Client: The target is large ribosomal subunit protein uL10 from Bacillota, possibly a single domain of it.

Target sequence: MVTRRQKEETVEVLEEKFKRAQSVVLADFQGLSVADMNLLRSMAREAGVEFRVVKNSLVLLATQRAGIEGLEPFLVGPTGVAFGYEDPVTPAKVISRFGAKTKKELSFKGGYLEGRVLGAEEVKSLAALPTRTELLGQLAGTVQGPVAAFHRVLAGNLRGLVIALNRIAEQKTQAA

Starting minibinder: SKIQLWVLFYMLGRILKEQGYTVDEIMRIFEREVEEHAEEYLEPYGASKEEQYEMIREVRRLLQ

Consultant: All structures and binding outcomes here are computer predictions, not measurements.

Client: What does H37W do in the binder's second helix?

Consultant: H37 rests against the target's H151. Predicted binding is unchanged with tryptophan. The larger ring meets the target's R159 and I163 instead, apparently an even trade, so the starting design stays the parent, the best so far.

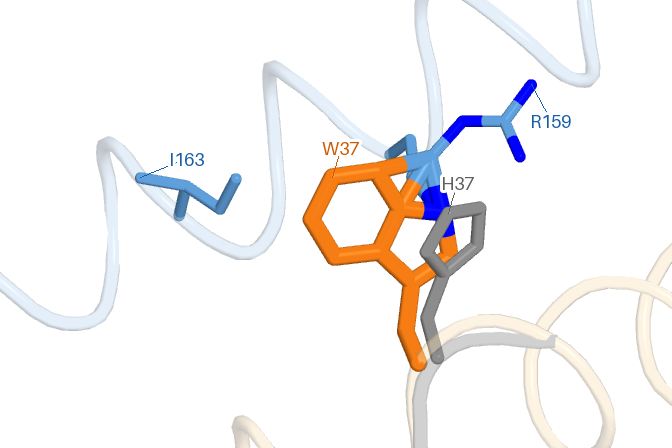
H37W near target R159 and I163, with the old binder overlaid on the new pose; old side chains are gray, new ones orange and target residues blue. In every panel, a dashed line is a polar contact in that particular model; the text goes by what most predictions agree on, which may be fewer bonds.

Client: What about S1R, at the binder's tip?

Consultant: S1 hydrogen-bonds to the target's S125. The replacement is predicted to strengthen binding. Arginine lies along the target's E121, E122 and S125, where its length and positive charge plausibly suit the acidic surface. This design becomes the parent.

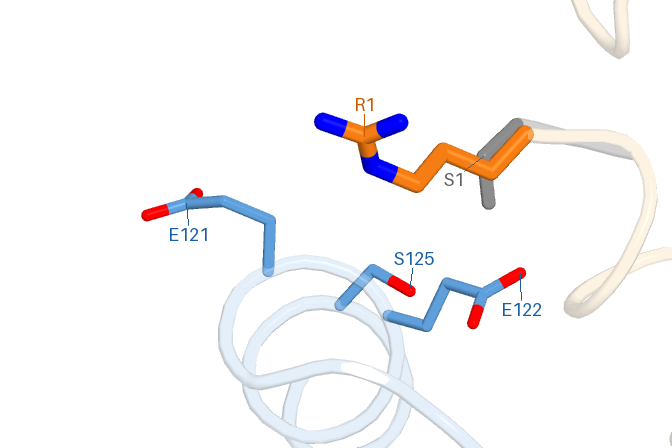
S1R beside target E121, E122 and S125.

Client: And W6F with E40K?

Consultant: W6, in the first helix, leans on the target's L113 and R116, while E40 only grazes its H151 and L158. The pair is predicted to be harmless but brings no gain, so the parent stays. F6 still reaches the target's R116 and K40 makes no lasting contact, suggesting that a smaller ring suffices at position 6.

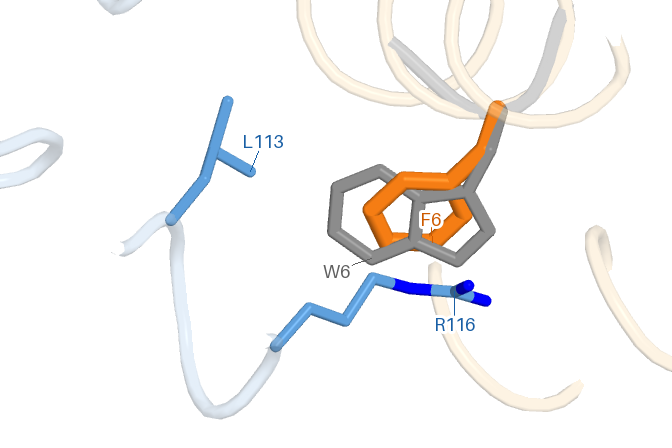
W6F near target L113 and R116, with the old binder overlaid.

Client: How do Y10E and E33W fare together?

Consultant: Y10 touches the target's P88 and hydrogen-bonds to its E114. E33 lies against target F150, H151 and L154, hydrogen-bonding to the histidine. This design is predicted to bind far worse. E10 finds a hydrogen bond to target Q22 but brings negative charge close to E114, while W33 spreads over target H151, L154, A155 and L158. Repulsion is a plausible cause, though either replacement could contribute.

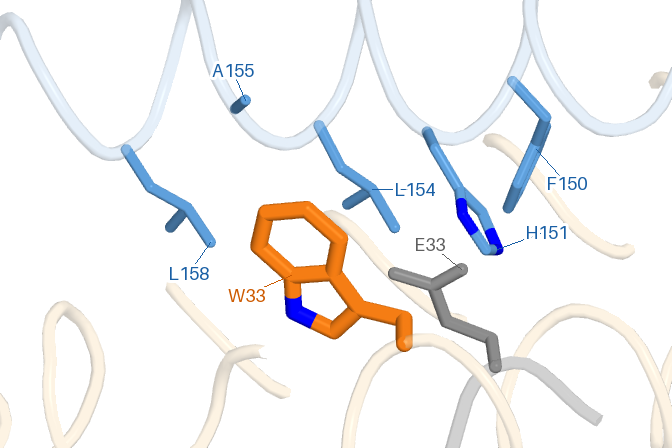
E33W among target F150, H151, L154, A155 and L158.

Client: What if F9Y comes with R14Y?

Consultant: F9 sits against the target's F150, and R14 brushes its Q22. The modelled interaction gets weaker. Y9 touches target F150 and L154, while Y14 hardly reaches R132. Losing a positive charge near target E114 may matter, but the contacts give no clear explanation.

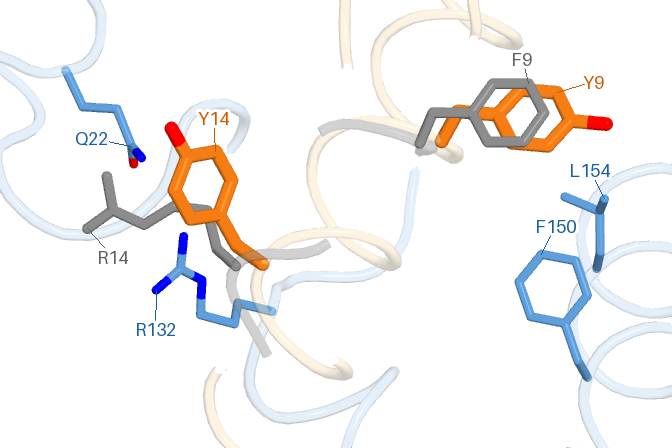
F9Y and R14Y with target Q22, R132, F150 and L154.

Client: What happens with W6D?

Consultant: The parent's W6 covers the target's L113 and R116. Aspartate is predicted to weaken binding greatly. The binder has no reliable placement, so new contacts cannot be read. A short, charged side chain probably cannot replace a ring over that nonpolar surface, even with an arginine nearby.

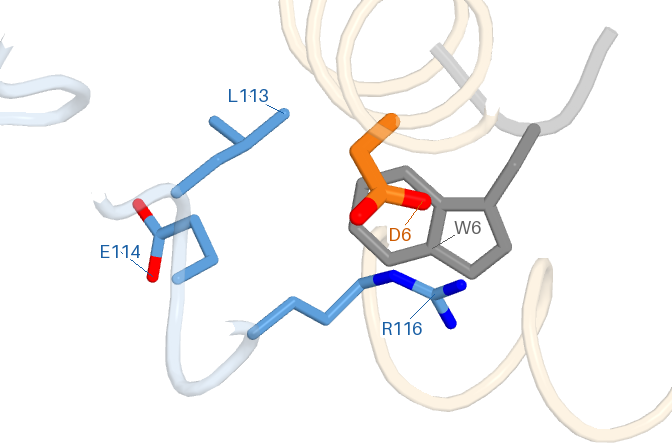
W6D placed on the parent's pose, near target L113, E114 and R116.

Client: And Y41F plus L62I?

Consultant: Y41 hydrogen-bonds to the target's H151 and touches its L154. L62, in the third helix, meets target E114. Predicted binding stays about level, and the parent is retained. F41 loses steady contact while I62 keeps its partner, so the tyrosine's hydrogen bond looks dispensable.

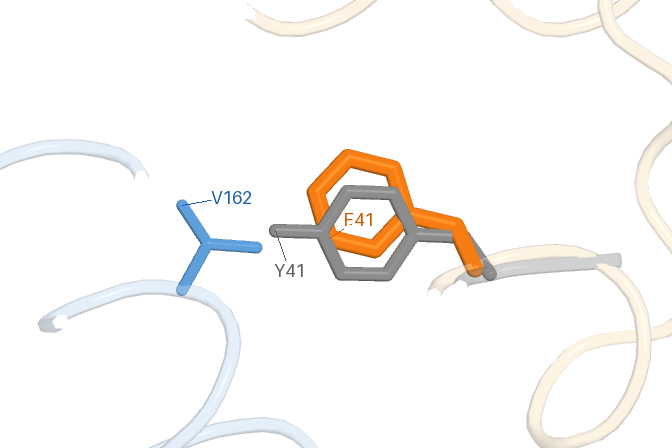
Y41F near target V162, with the old binder overlaid.

Client: What about V7I with L62D?

Consultant: V7 nestles among the target's P88, L126 and L129, and L62 adjoins its E114. The combination is predicted to be very harmful. The docking becomes too uncertain to describe. Isoleucine might crowd a snug site, or aspartate might repel the target's glutamate, and this design cannot separate the two.

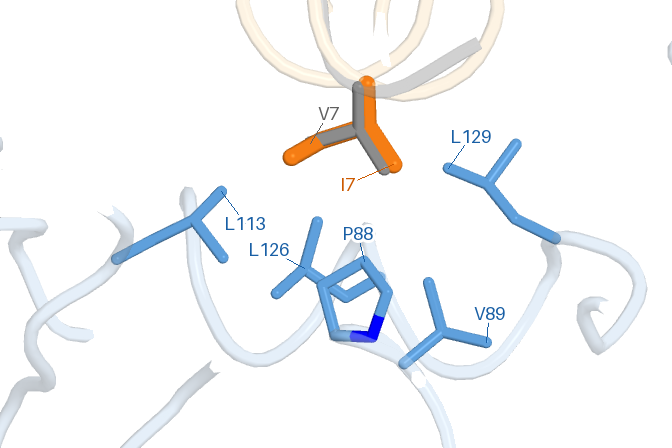
V7I among target P88, V89, L113, L126 and L129.

Client: How about F9S and Y10Q?

Consultant: F9 contacts the target's F150, and Y10 its P88 and E114. Predicted binding is sharply reduced. S9 no longer holds onto the target, and Q10 only skims its L113 and E114. Exchanging both rings for polar groups probably sacrifices too much nonpolar contact, despite a new salt bridge from binder R14 to target E114.

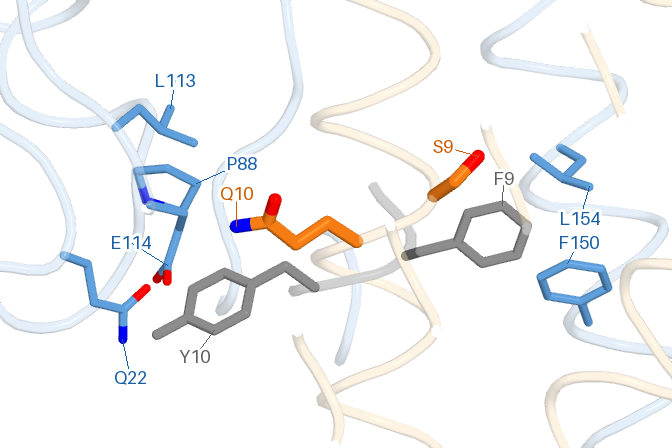
F9S and Y10Q with target P88, L113, E114, F150 and L154.

Client: What does Q4S do alone?

Consultant: Q4 hydrogen-bonds to the backbone of the target's S125 and lies against its L129. Serine is predicted to bind worse. It keeps the leucine contact but loses the hydrogen bond, presumably because it is too short to reach.

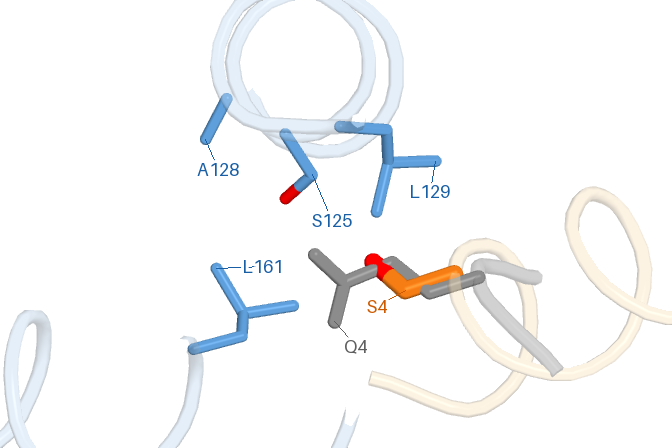
Q4S near target S125, A128, L129 and L161.

Client: And I15T with E40Q?

Consultant: I15 fits against the target's R132, L135 and L136, whereas E40 is peripheral, near its H151 and L158. These replacements are predicted to weaken binding. T15 touches target L136 and L139 instead, and Q40 remains marginal. A smaller, more polar residue on a leucine-rich patch is the likelier cause, though it is not tested alone.

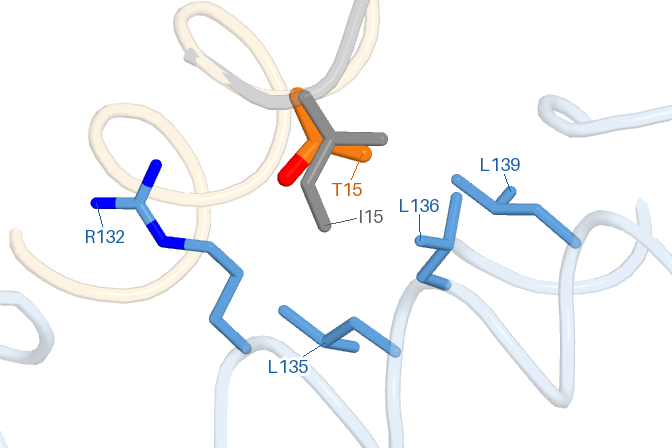
I15T beside target R132, L135, L136 and L139.

Client: What comes of M11Y and I15V?

Consultant: M11 reaches among the target's P88, V89, T131, R132 and L135, with I15 alongside on R132, L135 and L136. The modelled interaction gets much weaker. No dependable binding arrangement emerges. A rigid ring may not fit where flexible methionine does, and valine may cover less of the neighbouring patch.

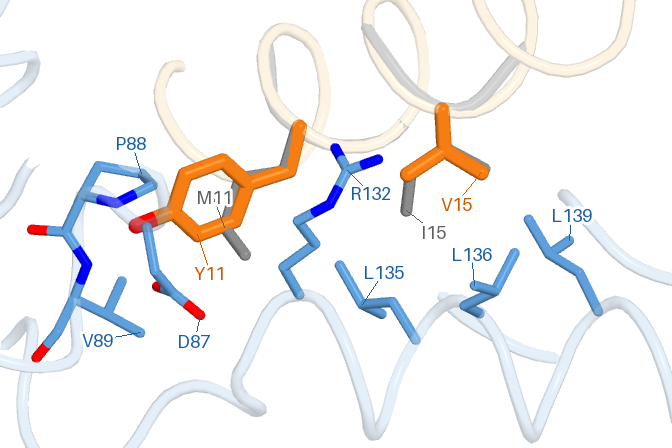
M11Y and I15V placed on the parent's pose, near target P88, V89, R132, L135 and L136.

Client: And M11N by itself?

Consultant: It changes the same methionine, lodged between the target's P88 and L135. Asparagine is predicted to be harmful. Of the methionine's partners it keeps only P88, which suggests that this pocket needs a longer, nonpolar side chain.

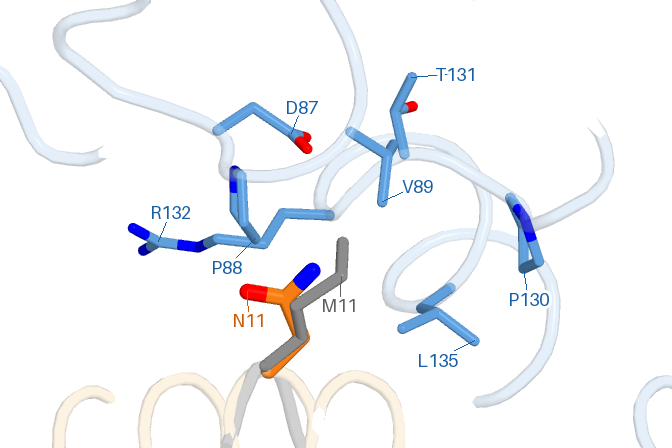
M11N near target P88, V89, T131, R132 and L135.

Client: What if Y41F is paired with L62E?

Consultant: In the parent, Y41 meets the target's H151 and L154, and L62 its E114. Predicted binding is reduced. The binder shifts, F41 touches target V162, and E62 sits close to the like-charged E114. Since Y41F is tolerated alongside L62I, the glutamate is implicated, probably through repulsion.

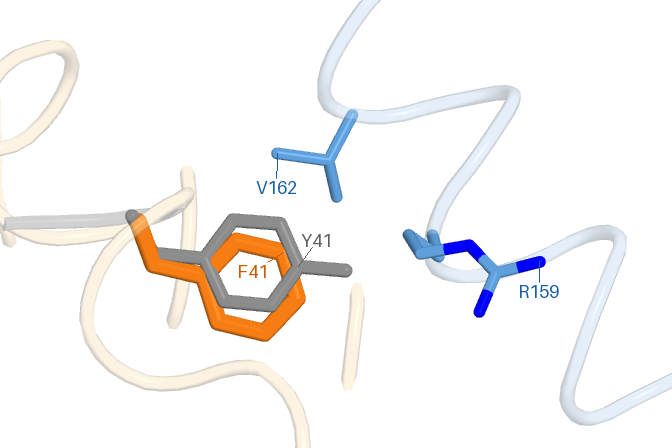
Y41F near target R159 and V162, with the old binder overlaid.

Client: How does W6F do with Y10L?

Consultant: W6 rests on the target's L113 and R116, and Y10 on its P88 and E114. This design is predicted to bind better and becomes the parent. F6 keeps target R116, while L10 makes only light contact with L113 and E114. Binder V7 gains target L113, and binder R14 forms a salt bridge with E114. That bridge also appears in the designs carrying Y10E and Y10Q, so it cannot be the whole explanation. Leucine may make room while keeping the site nonpolar, although Y10L is never tested alone.

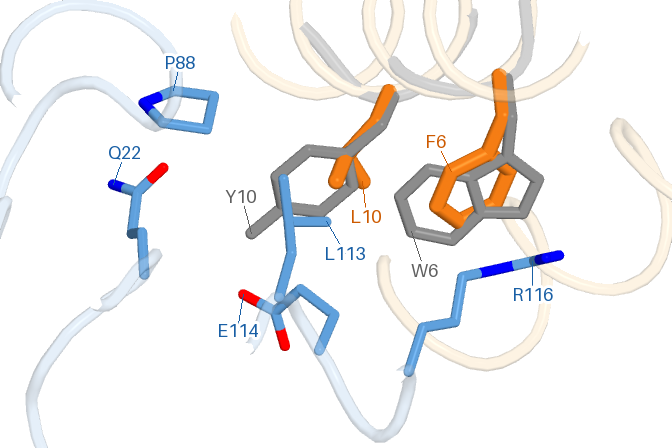
W6F and Y10L with target Q22, P88, L113, E114 and R116.

Client: What about F6V from there?

Consultant: F6 lies against the target's R116. With valine, the modelled interaction gets weaker. V6 scarcely reaches the arginine, consistent with this position needing a broad ring to cover it.

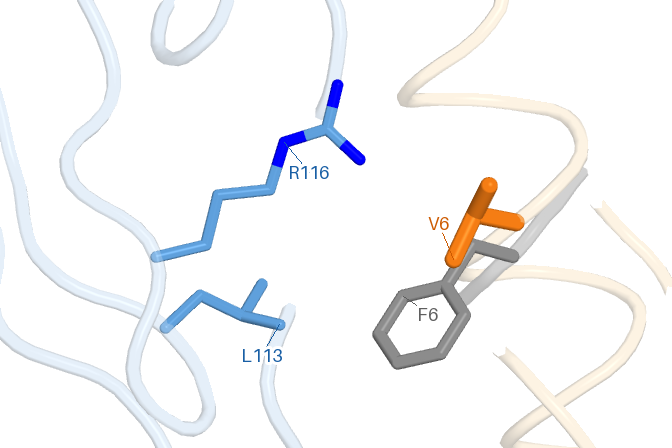
F6V near target L113 and R116.

Client: And L12K together with P44K?

Consultant: L12 contacts the target's L135, L139, F150, V153 and L154, while P44, in the second helix, touches its L158. The pair is predicted to be helpful, making this design the parent. The pose shifts, K12 keeps only target L135, and K44 has no stable partner. Binder F9 also leaves target F150 and L154. These lost contacts do not explain the gain, and neither lysine can be credited alone.

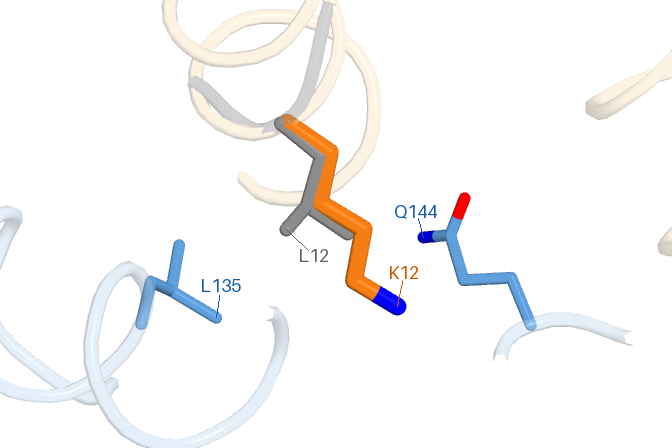
L12K near target L135 and Q144, with the old binder overlaid.

Client: What do I3R and R28Q do?

Consultant: I3 sits among the target's L118, E122 and L126, while R28 has no regular contact. The design is predicted to bind much worse. R3 forms a salt bridge with target E122 but leaves L126 and approaches the positive R116, and Q28 stays out of contact. Repulsion and lost hydrophobic packing probably outweigh the bridge.

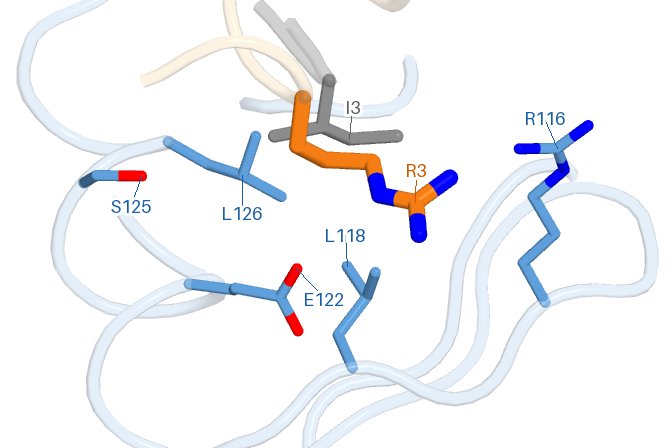
I3R among target R116, L118, E122, S125 and L126.

Client: And E25K with L62K?

Consultant: E25 does not engage the target, and L62 touches its E114. Predicted binding is essentially unchanged, so the parent stays. K25 remains free, while K62 gains a salt bridge and a backbone hydrogen bond with target E114. The cost of partly desolvating those charges may cancel the benefit.

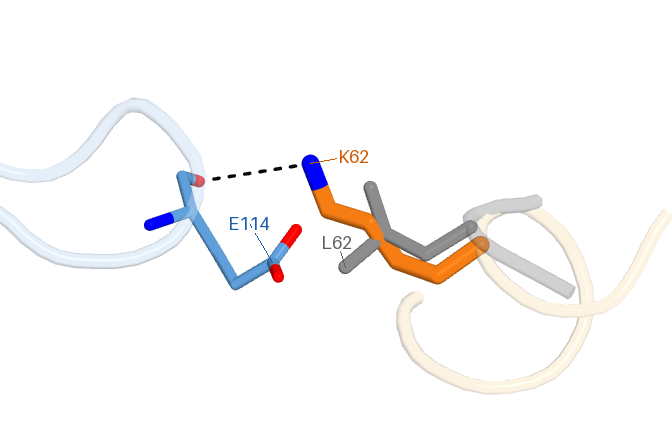
L62K beside target E114.

Client: Which design is best overall?

Consultant: The one carrying S1R, W6F, Y10L, L12K and P44K. It is predicted to bind far better than the starting design, with a confidently modelled interface.

Final sequence: RKIQLFVLFLMKGRILKEQGYTVDEIMRIFEREVEEHAEEYLEKYGASKEEQYEMIREVRRLLQ

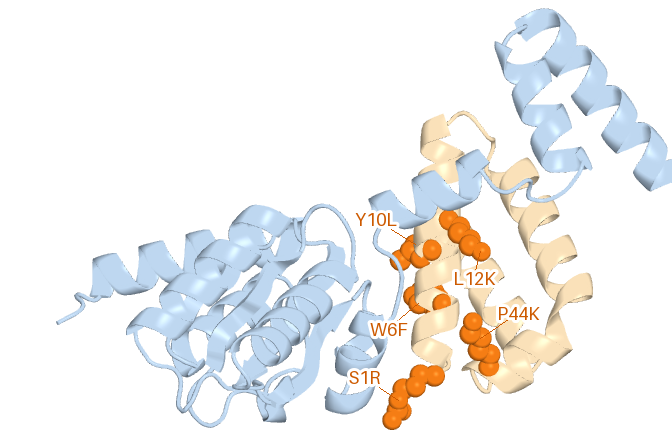
The final complex, with the target pale blue, the binder pale orange and side chains changed from the start as orange spheres.

Client: So what does this target want from a binder?

Consultant: The predictions favor an interface carried by the binder's first helix. Its nonpolar I3, V7, L8, M11 and I15 cover the target's P88, L118, L126, L129, L135 and L136. Binder position 6 suits an aromatic ring against target R116, position 4 a glutamine that reaches the backbone of target S125, and position 10 a leucine, at least alongside F6.

Around the edges, binder R1 lies by target E121 and E122, binder R14 pairs with target E114, and binder E18 with target R132. Contacts with the target's F150 to L158 stretch appear dispensable in the final pose, which has lysines at binder positions 12 and 44.

The predictions disfavor acidic residues near target E114, particularly at binder position 62, and small side chains at 4 and 6. Arginine at 3, asparagine at 11 and shrinking I15 also look best avoided, though the evidence at 3 and 15 comes only from paired replacements.